# Editing a minibinder against glutathione S-transferase

The target is glutathione S-transferase from Actinomycetes.

Target sequence: MTELLHLTEPGLWEAALAAGVYEGSTRGRTLAEEGFIHCSLPEQLEAVAALVYGDHPGPLVVLVIDTELVDVPIRYEAPAPGAPEYPHLYGPLPTSAVVEVRPWAAA

Starting binder sequence: NNADPNSPEFQRVKRDSEILAKILHDQGKLSDFTFFMTEQFIEKAIREADLQLLQPLLDFLNDVAARN

Co-folded model of the target and the binder:
Amino acid sequence: MTELLHLTEPGLWEAALAAGVYEGSTRGRTLAEEGFIHCSLPEQLEAVAALVYGDHPGPLVVLVIDTELVDVPIRYEAPAPGAPEYPHLYGPLPTSAVVEVRPWAAA
Amino acid sequence: NNADPNSPEFQRVKRDSEILAKILHDQGKLSDFTFFMTEQFIEKAIREADLQLLQPLLDFLNDVAARN
Repeated sequence: MTELLHLTEPGLWEAALAAGVYEGSTRGRTLAEEGFIHCSLPEQLEAVAALVYGDHPGPLVVLVIDTELVDVPIRYEAPAPGAPEYPHLYGPLPTSAVVEVRPWAAA
Repeated sequence: NNADPNSPEFQRVKRDSEILAKILHDQGKLSDFTFFMTEQFIEKAIREADLQLLQPLLDFLNDVAARN
């Protein structure tokens, strides 16, 4: 099983459960606005949390995604030249593909 | 091979990269994630006088600016 991670706000996940799909992307942007859902490999998560959510006062959750349950294209792409590649989901994430939801604790 | 950081060419590419990244972010054409990542690599390229990294960053920003 290959896992991808997605850091998000609990309210966005709760709305996704009601809808059956998650359509967020990166902080403050939706799948529709960005064109993909921005995900992370496990080793990338702490850096994303620091860069994007370093000033965020509220709780965050990590969505643990089973790539075998994802029914949309997954592409590994760099956000900018020189940057590492990150997994991008090109379509809505079914909530059934999220096999675990963890709290994220800022260090 | 690194560029001469005092050259007019390097200084122009440096200035244009910093300015355009901010403009595009203010216009909502760059997500916070892409903006912060782009800034980190602009800073790295400037610190190392790496025009071979800096010019593609500017080219990328110009491509973003051209999108509708």

All structures and outcomes here are computed by a model that predicts protein structure, and none has been tested experimentally.

## Step 1: valine in place of Leu53

Problem. In the starting design, Leu53 on helix 3 only grazes the target's Pro81 and Gly82. What happens with the shorter valine in its place?

Solution. The modelled interface deteriorates, so the start remains the running best. Val53 has no lasting contact, and the binder's Pro56 loses the target's Pro81. New contacts from the binder's Phe33 and Met37 to the target's Leu51, and from the binder's Thr34 to the target's Pro79, do not compensate. Valine's shorter reach and lower preference for helices may unsettle helix 3.

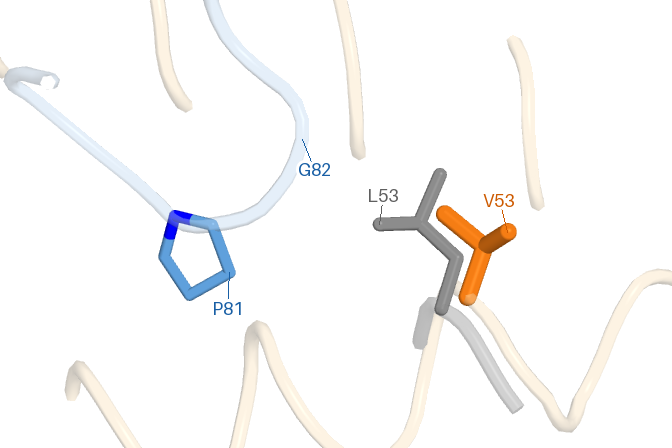
Valine in place of Leu53, with the old side chain in gray, the new one in orange and the target's Pro81 and Gly82 in blue. In every panel, a dashed line is a polar contact in that particular model; only those that persist from model to model count as bonds in the text.

## Step 2: histidine in place of Phe33

Problem. Phe33, on binder helix 2, nestles against the target's His38, Val52, Pro79 and Tyr86. How does histidine, another aromatic residue, fare there?

Solution. The predicted effect is strongly negative, and the edit is dropped. The binder can no longer be placed reliably, so there are no new contacts to read. Histidine's smaller, polar ring is probably a poor match for this largely hydrophobic patch.

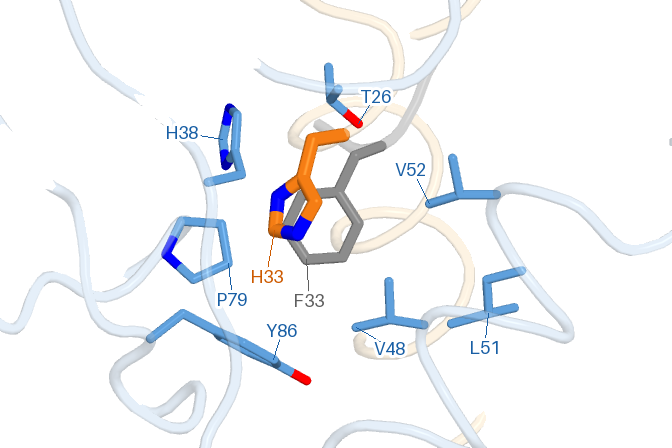
Histidine in place of Phe33, shown with the target's His38, Val52, Pro79 and Tyr86.

## Step 3: leucine in place of Phe36

Problem. Phe36, on binder helix 2, rests against Leu51 in a target helix. What follows from using leucine, which is also hydrophobic but has no ring?

Solution. The modelled interface deteriorates sharply, and Phe36 stays. The binder's position on the target becomes uncertain. One possibility is that the shorter, branched side chain cannot reach the target's Leu51 in the same way; hydrophobic character alone seems insufficient.

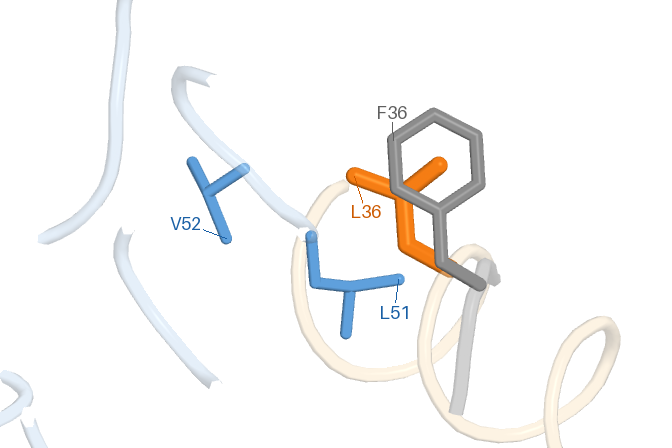
Leucine in place of Phe36, shown with the target's Leu51 and Val52.

## Step 4: isoleucine in place of Met37

Problem. Met37, on binder helix 2, touches the target's Pro79, Ala83 and Tyr86. What does the stiffer, branched isoleucine do here?

Solution. The modelled interface improves, and this design becomes the running best. Ile37 keeps the target's Pro79 and trades Ala83 and Tyr86 for Leu51, which the binder's Phe33 now reaches too. A compact side chain may let helix 2 settle closer to the target's helix, at least in this version of the binder.

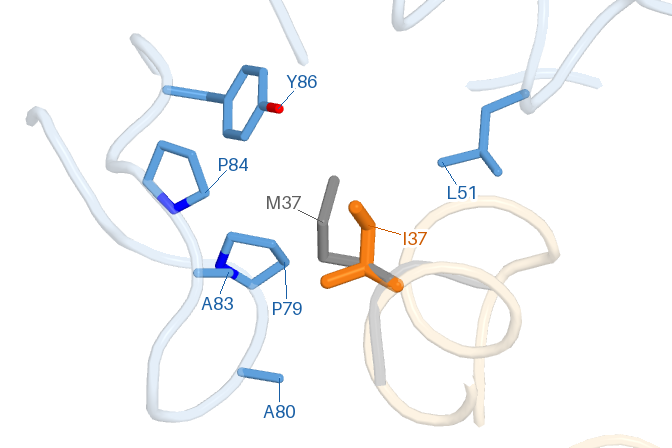
Isoleucine in place of Met37, shown with the target's Leu51, Pro79, Ala83 and Tyr86.

## Step 5: isoleucine in place of Phe33

Problem. In the running best, Phe33 lies against the target's His38, Val48, Leu51, Val52, Pro79 and Tyr86. How does isoleucine suit these surroundings?

Solution. The edit has a large negative predicted effect and is set aside. No dependable arrangement of the two proteins emerges. Isoleucine is nonpolar, so shape is the likelier cause: it branches right beside the backbone and may be unable to extend into the space the ring fills.

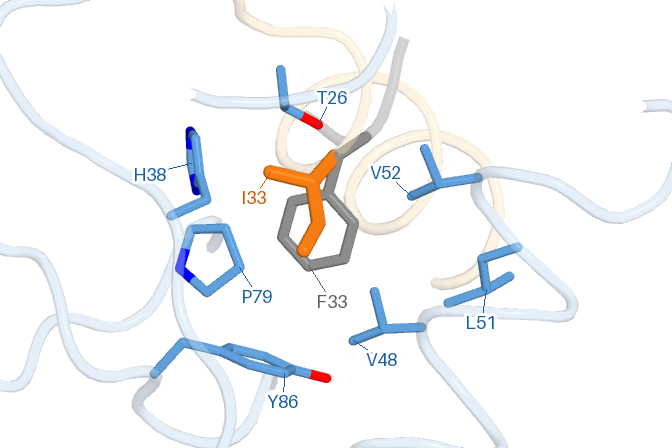
Isoleucine in place of Phe33, shown with the target's His38, Val48, Leu51, Val52, Pro79 and Tyr86.

## Step 6: aspartate in place of Phe36

Problem. The binder's Phe36 still leans on the target's Leu51. What is the effect of the small, negatively charged aspartate at this position?

Solution. The modelled interface deteriorates badly, and the running best keeps Phe36. Asp36 still touches the target's Leu51, so the contacts alone do not explain the result. Plausibly, such a short side chain covers less of the leucine and holds its charge near a nonpolar surface, where shedding water is costly.

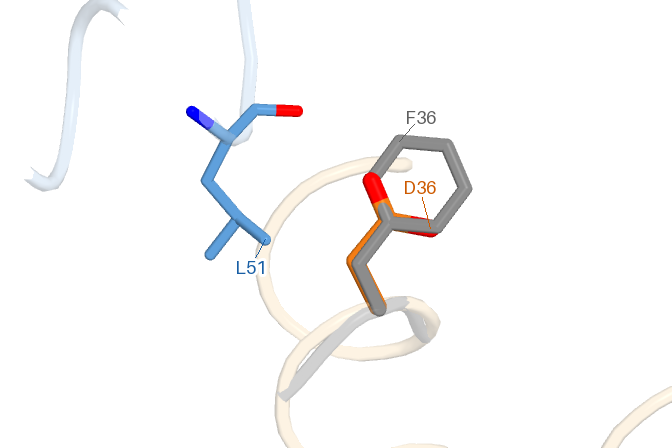
Aspartate in place of Phe36, shown with the target's Leu51.

## Step 7: glutamate in place of Pro56

Problem. Pro56, in binder helix 3, sits against Pro81 in a target loop. What happens when flexible, charged glutamate replaces its ring?

Solution. The predicted effect is positive, and Glu56 joins Ile37 in the running best. Glu56 keeps the contact with the target's Pro81, and the binder's Leu53 now settles against that proline as well. Proline lacks the backbone hydrogen needed for helical hydrogen bonding, so replacing it may give a more regular helix. No salt bridge appears that would credit the charge.

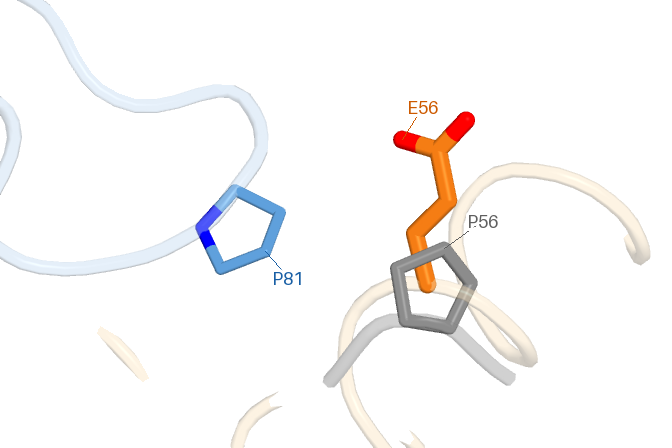
Glutamate in place of Pro56, shown with the target's Pro81.

## Step 8: tryptophan in place of Glu56

Problem. The binder's Glu56 touches the target's Pro81. How does tryptophan, with its broad aromatic face, do in that spot?

Solution. The modelled interface deteriorates severely, so Glu56 is retained. The model cannot settle on where the binder sits. Although aromatic rings often stack well on proline, tryptophan may be too bulky to fit between helix 3 and this target loop.

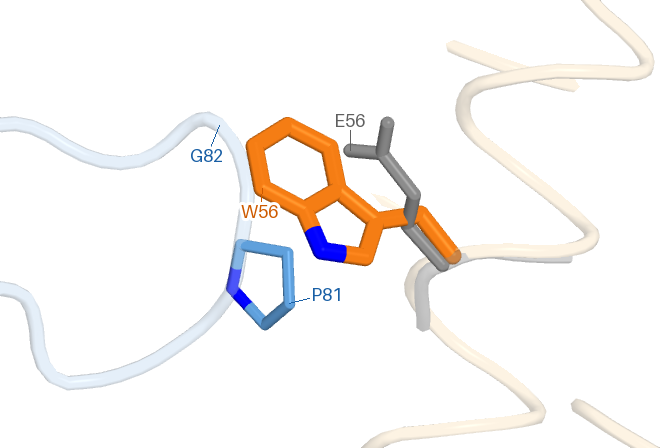
Tryptophan in place of Glu56, shown with the target's Pro81 and Gly82.

## Step 9: methionine in place of Phe41

Problem. Phe41, on binder helix 2, covers Gly82 and Ala83 in the same target loop. What comes of exchanging its ring for methionine's chain?

Solution. With this edit the modelled interface improves, and Met41 is carried into the running best. It touches the same target residues, while the binder's Phe33 picks up the target's Val48, a contact that comes and goes between models. A slimmer, flexible chain probably follows the loop more easily than a rigid ring does.

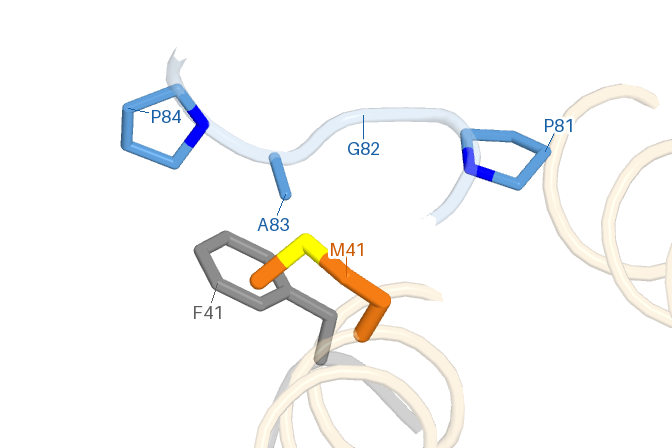
Methionine in place of Phe41, shown with the target's Pro81, Gly82, Ala83 and Pro84.

## Step 10: arginine in place of Asp26

Problem. Asp26, on binder helix 1, has no consistent contact with the target. Does reversing its charge with arginine matter?

Solution. The predicted effect is neutral, and Asp26 stays. Arg26 finds no regular partner on the target either, which likely explains why the sign of the charge makes so little difference.

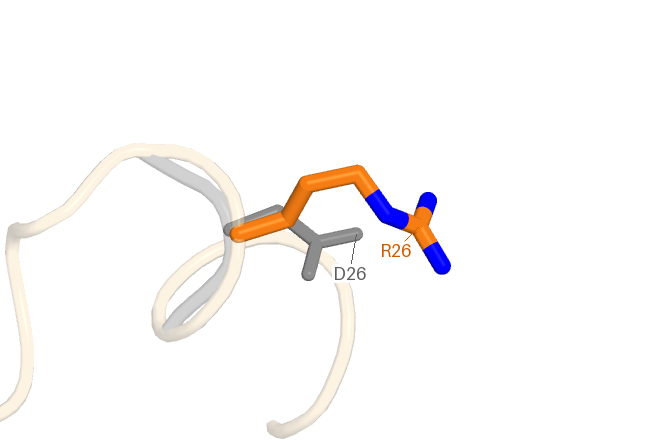
Arginine in place of Asp26, with no target residue near enough to be drawn.

## Step 11: asparagine in place of Glu56

Problem. Glu56, on binder helix 3, rests on the target's Pro81. What changes with the shorter, uncharged asparagine?

Solution. The modelled interface holds about level, and the running best keeps Glu56. Asn56 also rests on the target's Pro81. This suggests that the gain in step 7 owes more to replacing proline with a moderately sized residue than to adding a negative charge.

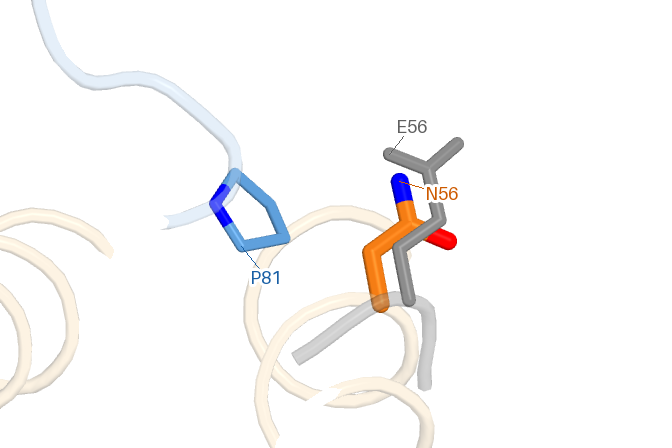
Asparagine in place of Glu56, shown with the target's Pro81.

## Step 12: lysine in place of Phe36

Problem. The ring of the binder's Phe36 meets the target's Leu51. How does the long, positively charged lysine compare?

Solution. There is essentially no predicted effect, and Phe36 remains. Lys36 lies against the target's Leu51 and forms a hydrogen bond to its backbone. Its long carbon chain may stand in for the ring, offering a reach that leucine and aspartate lack. Those edits belong to earlier versions of the binder, however, so the comparison is imperfect.

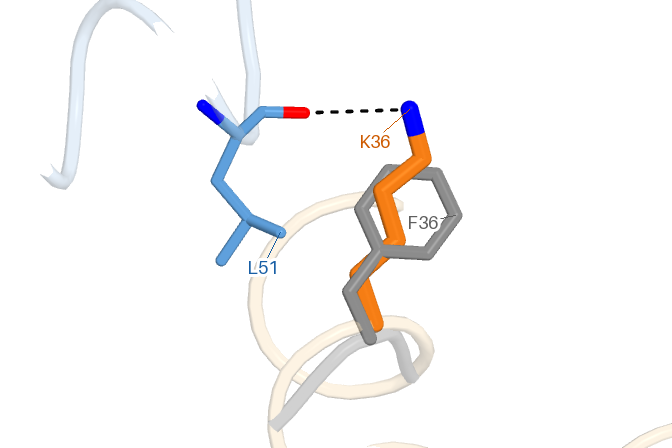
Lysine in place of Phe36, shown with the target's Leu51.

## Step 13: lysine in place of Gln52

Problem. Gln52, on binder helix 3, makes no sustained contact with the target. What does lysine's positive charge do here?

Solution. The modelled interface is much the same, and the edit is not kept. Lys52 does not engage the target either. The position presumably faces solvent, which suits both polar side chains.

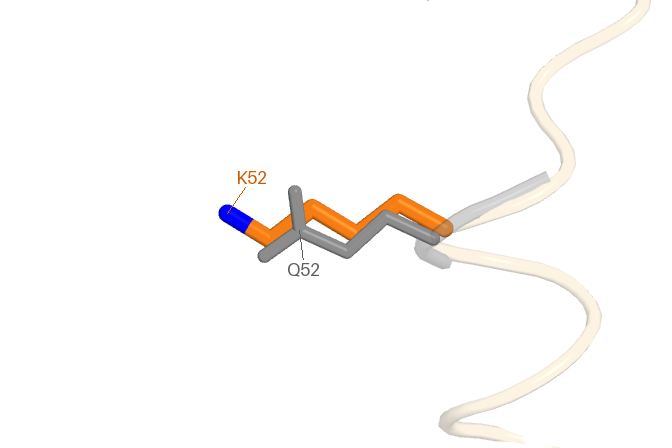
Lysine in place of Gln52, with no target residue close enough to appear.

## Step 14: leucine in place of Phe33

Problem. The binder's Phe33 contacts the target's His38, Val48, Leu51, Val52, Pro79 and Tyr86. What is the result with leucine there?

Solution. The predicted effect is close to nil, and Phe33 stays in the running best. Leu33 touches only the target's His38 and Val52, but the binder's Ile37 now reaches the target's Tyr86, perhaps making up some of the loss. Leucine may be tolerated because it is less polar than histidine and branches farther from the backbone than isoleucine. The edits kept since those steps could also cushion the change.

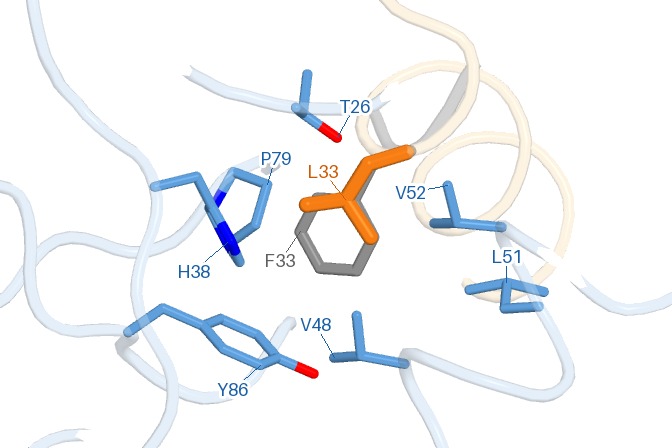
Leucine in place of Phe33, shown with the target's His38, Val48, Leu51, Val52, Pro79 and Tyr86.

## Step 15: glutamine in place of Met41

Problem. The binder's Met41 lies over the target's Gly82 and Ala83. How does glutamine, similar in length but polar, behave?

Solution. The modelled interface neither improves nor deteriorates appreciably, so Met41 is kept. Gln41 preserves these contacts and adds hydrogen bonds to the backbone of the target's Pro81 and Gly82. Those bonds may only repay the cost of taking the amide out of water, leaving a slim, flexible shape as the feature that matters.

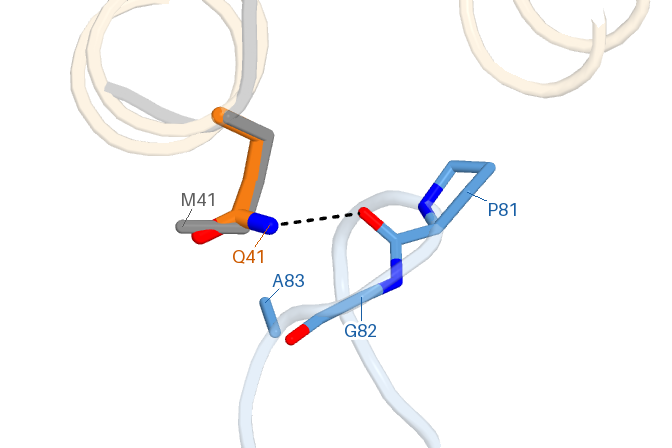
Glutamine in place of Met41, shown with the target's Pro81, Gly82 and Ala83.

## Step 16: methionine in place of Ile37

Problem. The binder's Ile37 touches the target's Leu51 and Pro79. What happens if the original methionine returns, now that the binder carries Met41 and Glu56?

Solution. The predicted effect is negligible, and Ile37 remains. Met37 touches the target's Pro79 and Ala83 and gives up Leu51. Isoleucine's advantage in step 4 therefore seems to depend on the rest of the binder, though the contacts do not show why.

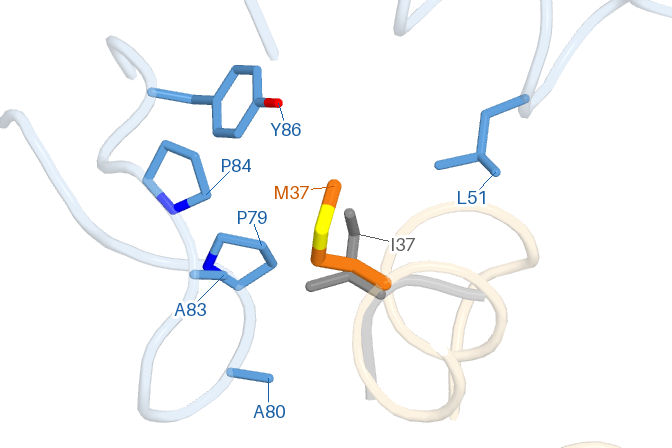
Methionine in place of Ile37, shown with the target's Leu51, Pro79, Ala83 and Tyr86.

## The design with Ile37, Met41 and Glu56

The best design overall is that of step 9, with isoleucine in place of Met37, methionine in place of Phe41 and glutamate in place of Pro56. Its modelled interface improves greatly on the start and is predicted with confidence.

Final binder sequence: NNADPNSPEFQRVKRDSEILAKILHDQGKLSDFTFFITEQMIEKAIREADLQLLQELLDFLNDVAARN

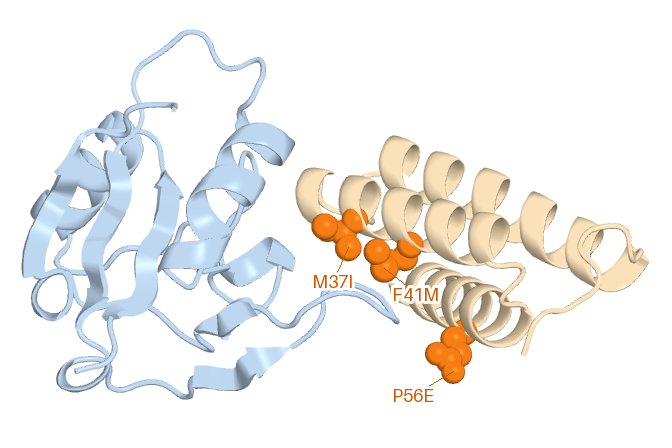
The whole final complex, with the target in pale blue, the binder in pale orange and the side chains that differ from the start as orange spheres.

## What this target wants from a binder

The predictions favor a binder that covers both the target's hydrophobic patch around Leu51, Val52 and Tyr86 and its loop from Pro79 to Ala83. The backbone of the binder's Gly28 adds a hydrogen bond to the target's Arg29.

On binder helix 2, they favor phenylalanine or leucine at position 33, and a side chain with reach, phenylalanine or lysine, at 36. Position 37 suits hydrophobic isoleucine, with methionine about equal in the final setting. Position 41 suits a slim, flexible chain such as methionine or glutamine.

On binder helix 3, Leu53, Glu56, Leu57 and Phe60 gather around the target's Pro81. The predictions favor keeping leucine at 53 and using a moderately sized residue, glutamate or asparagine, at 56.

They weigh most heavily against histidine or isoleucine at binder position 33, leucine or aspartate at 36, and tryptophan at 56, and less heavily against valine at 53, phenylalanine at 41 and proline at 56. The charge edits at 26 and 52, outside the contact surface, make little predicted difference.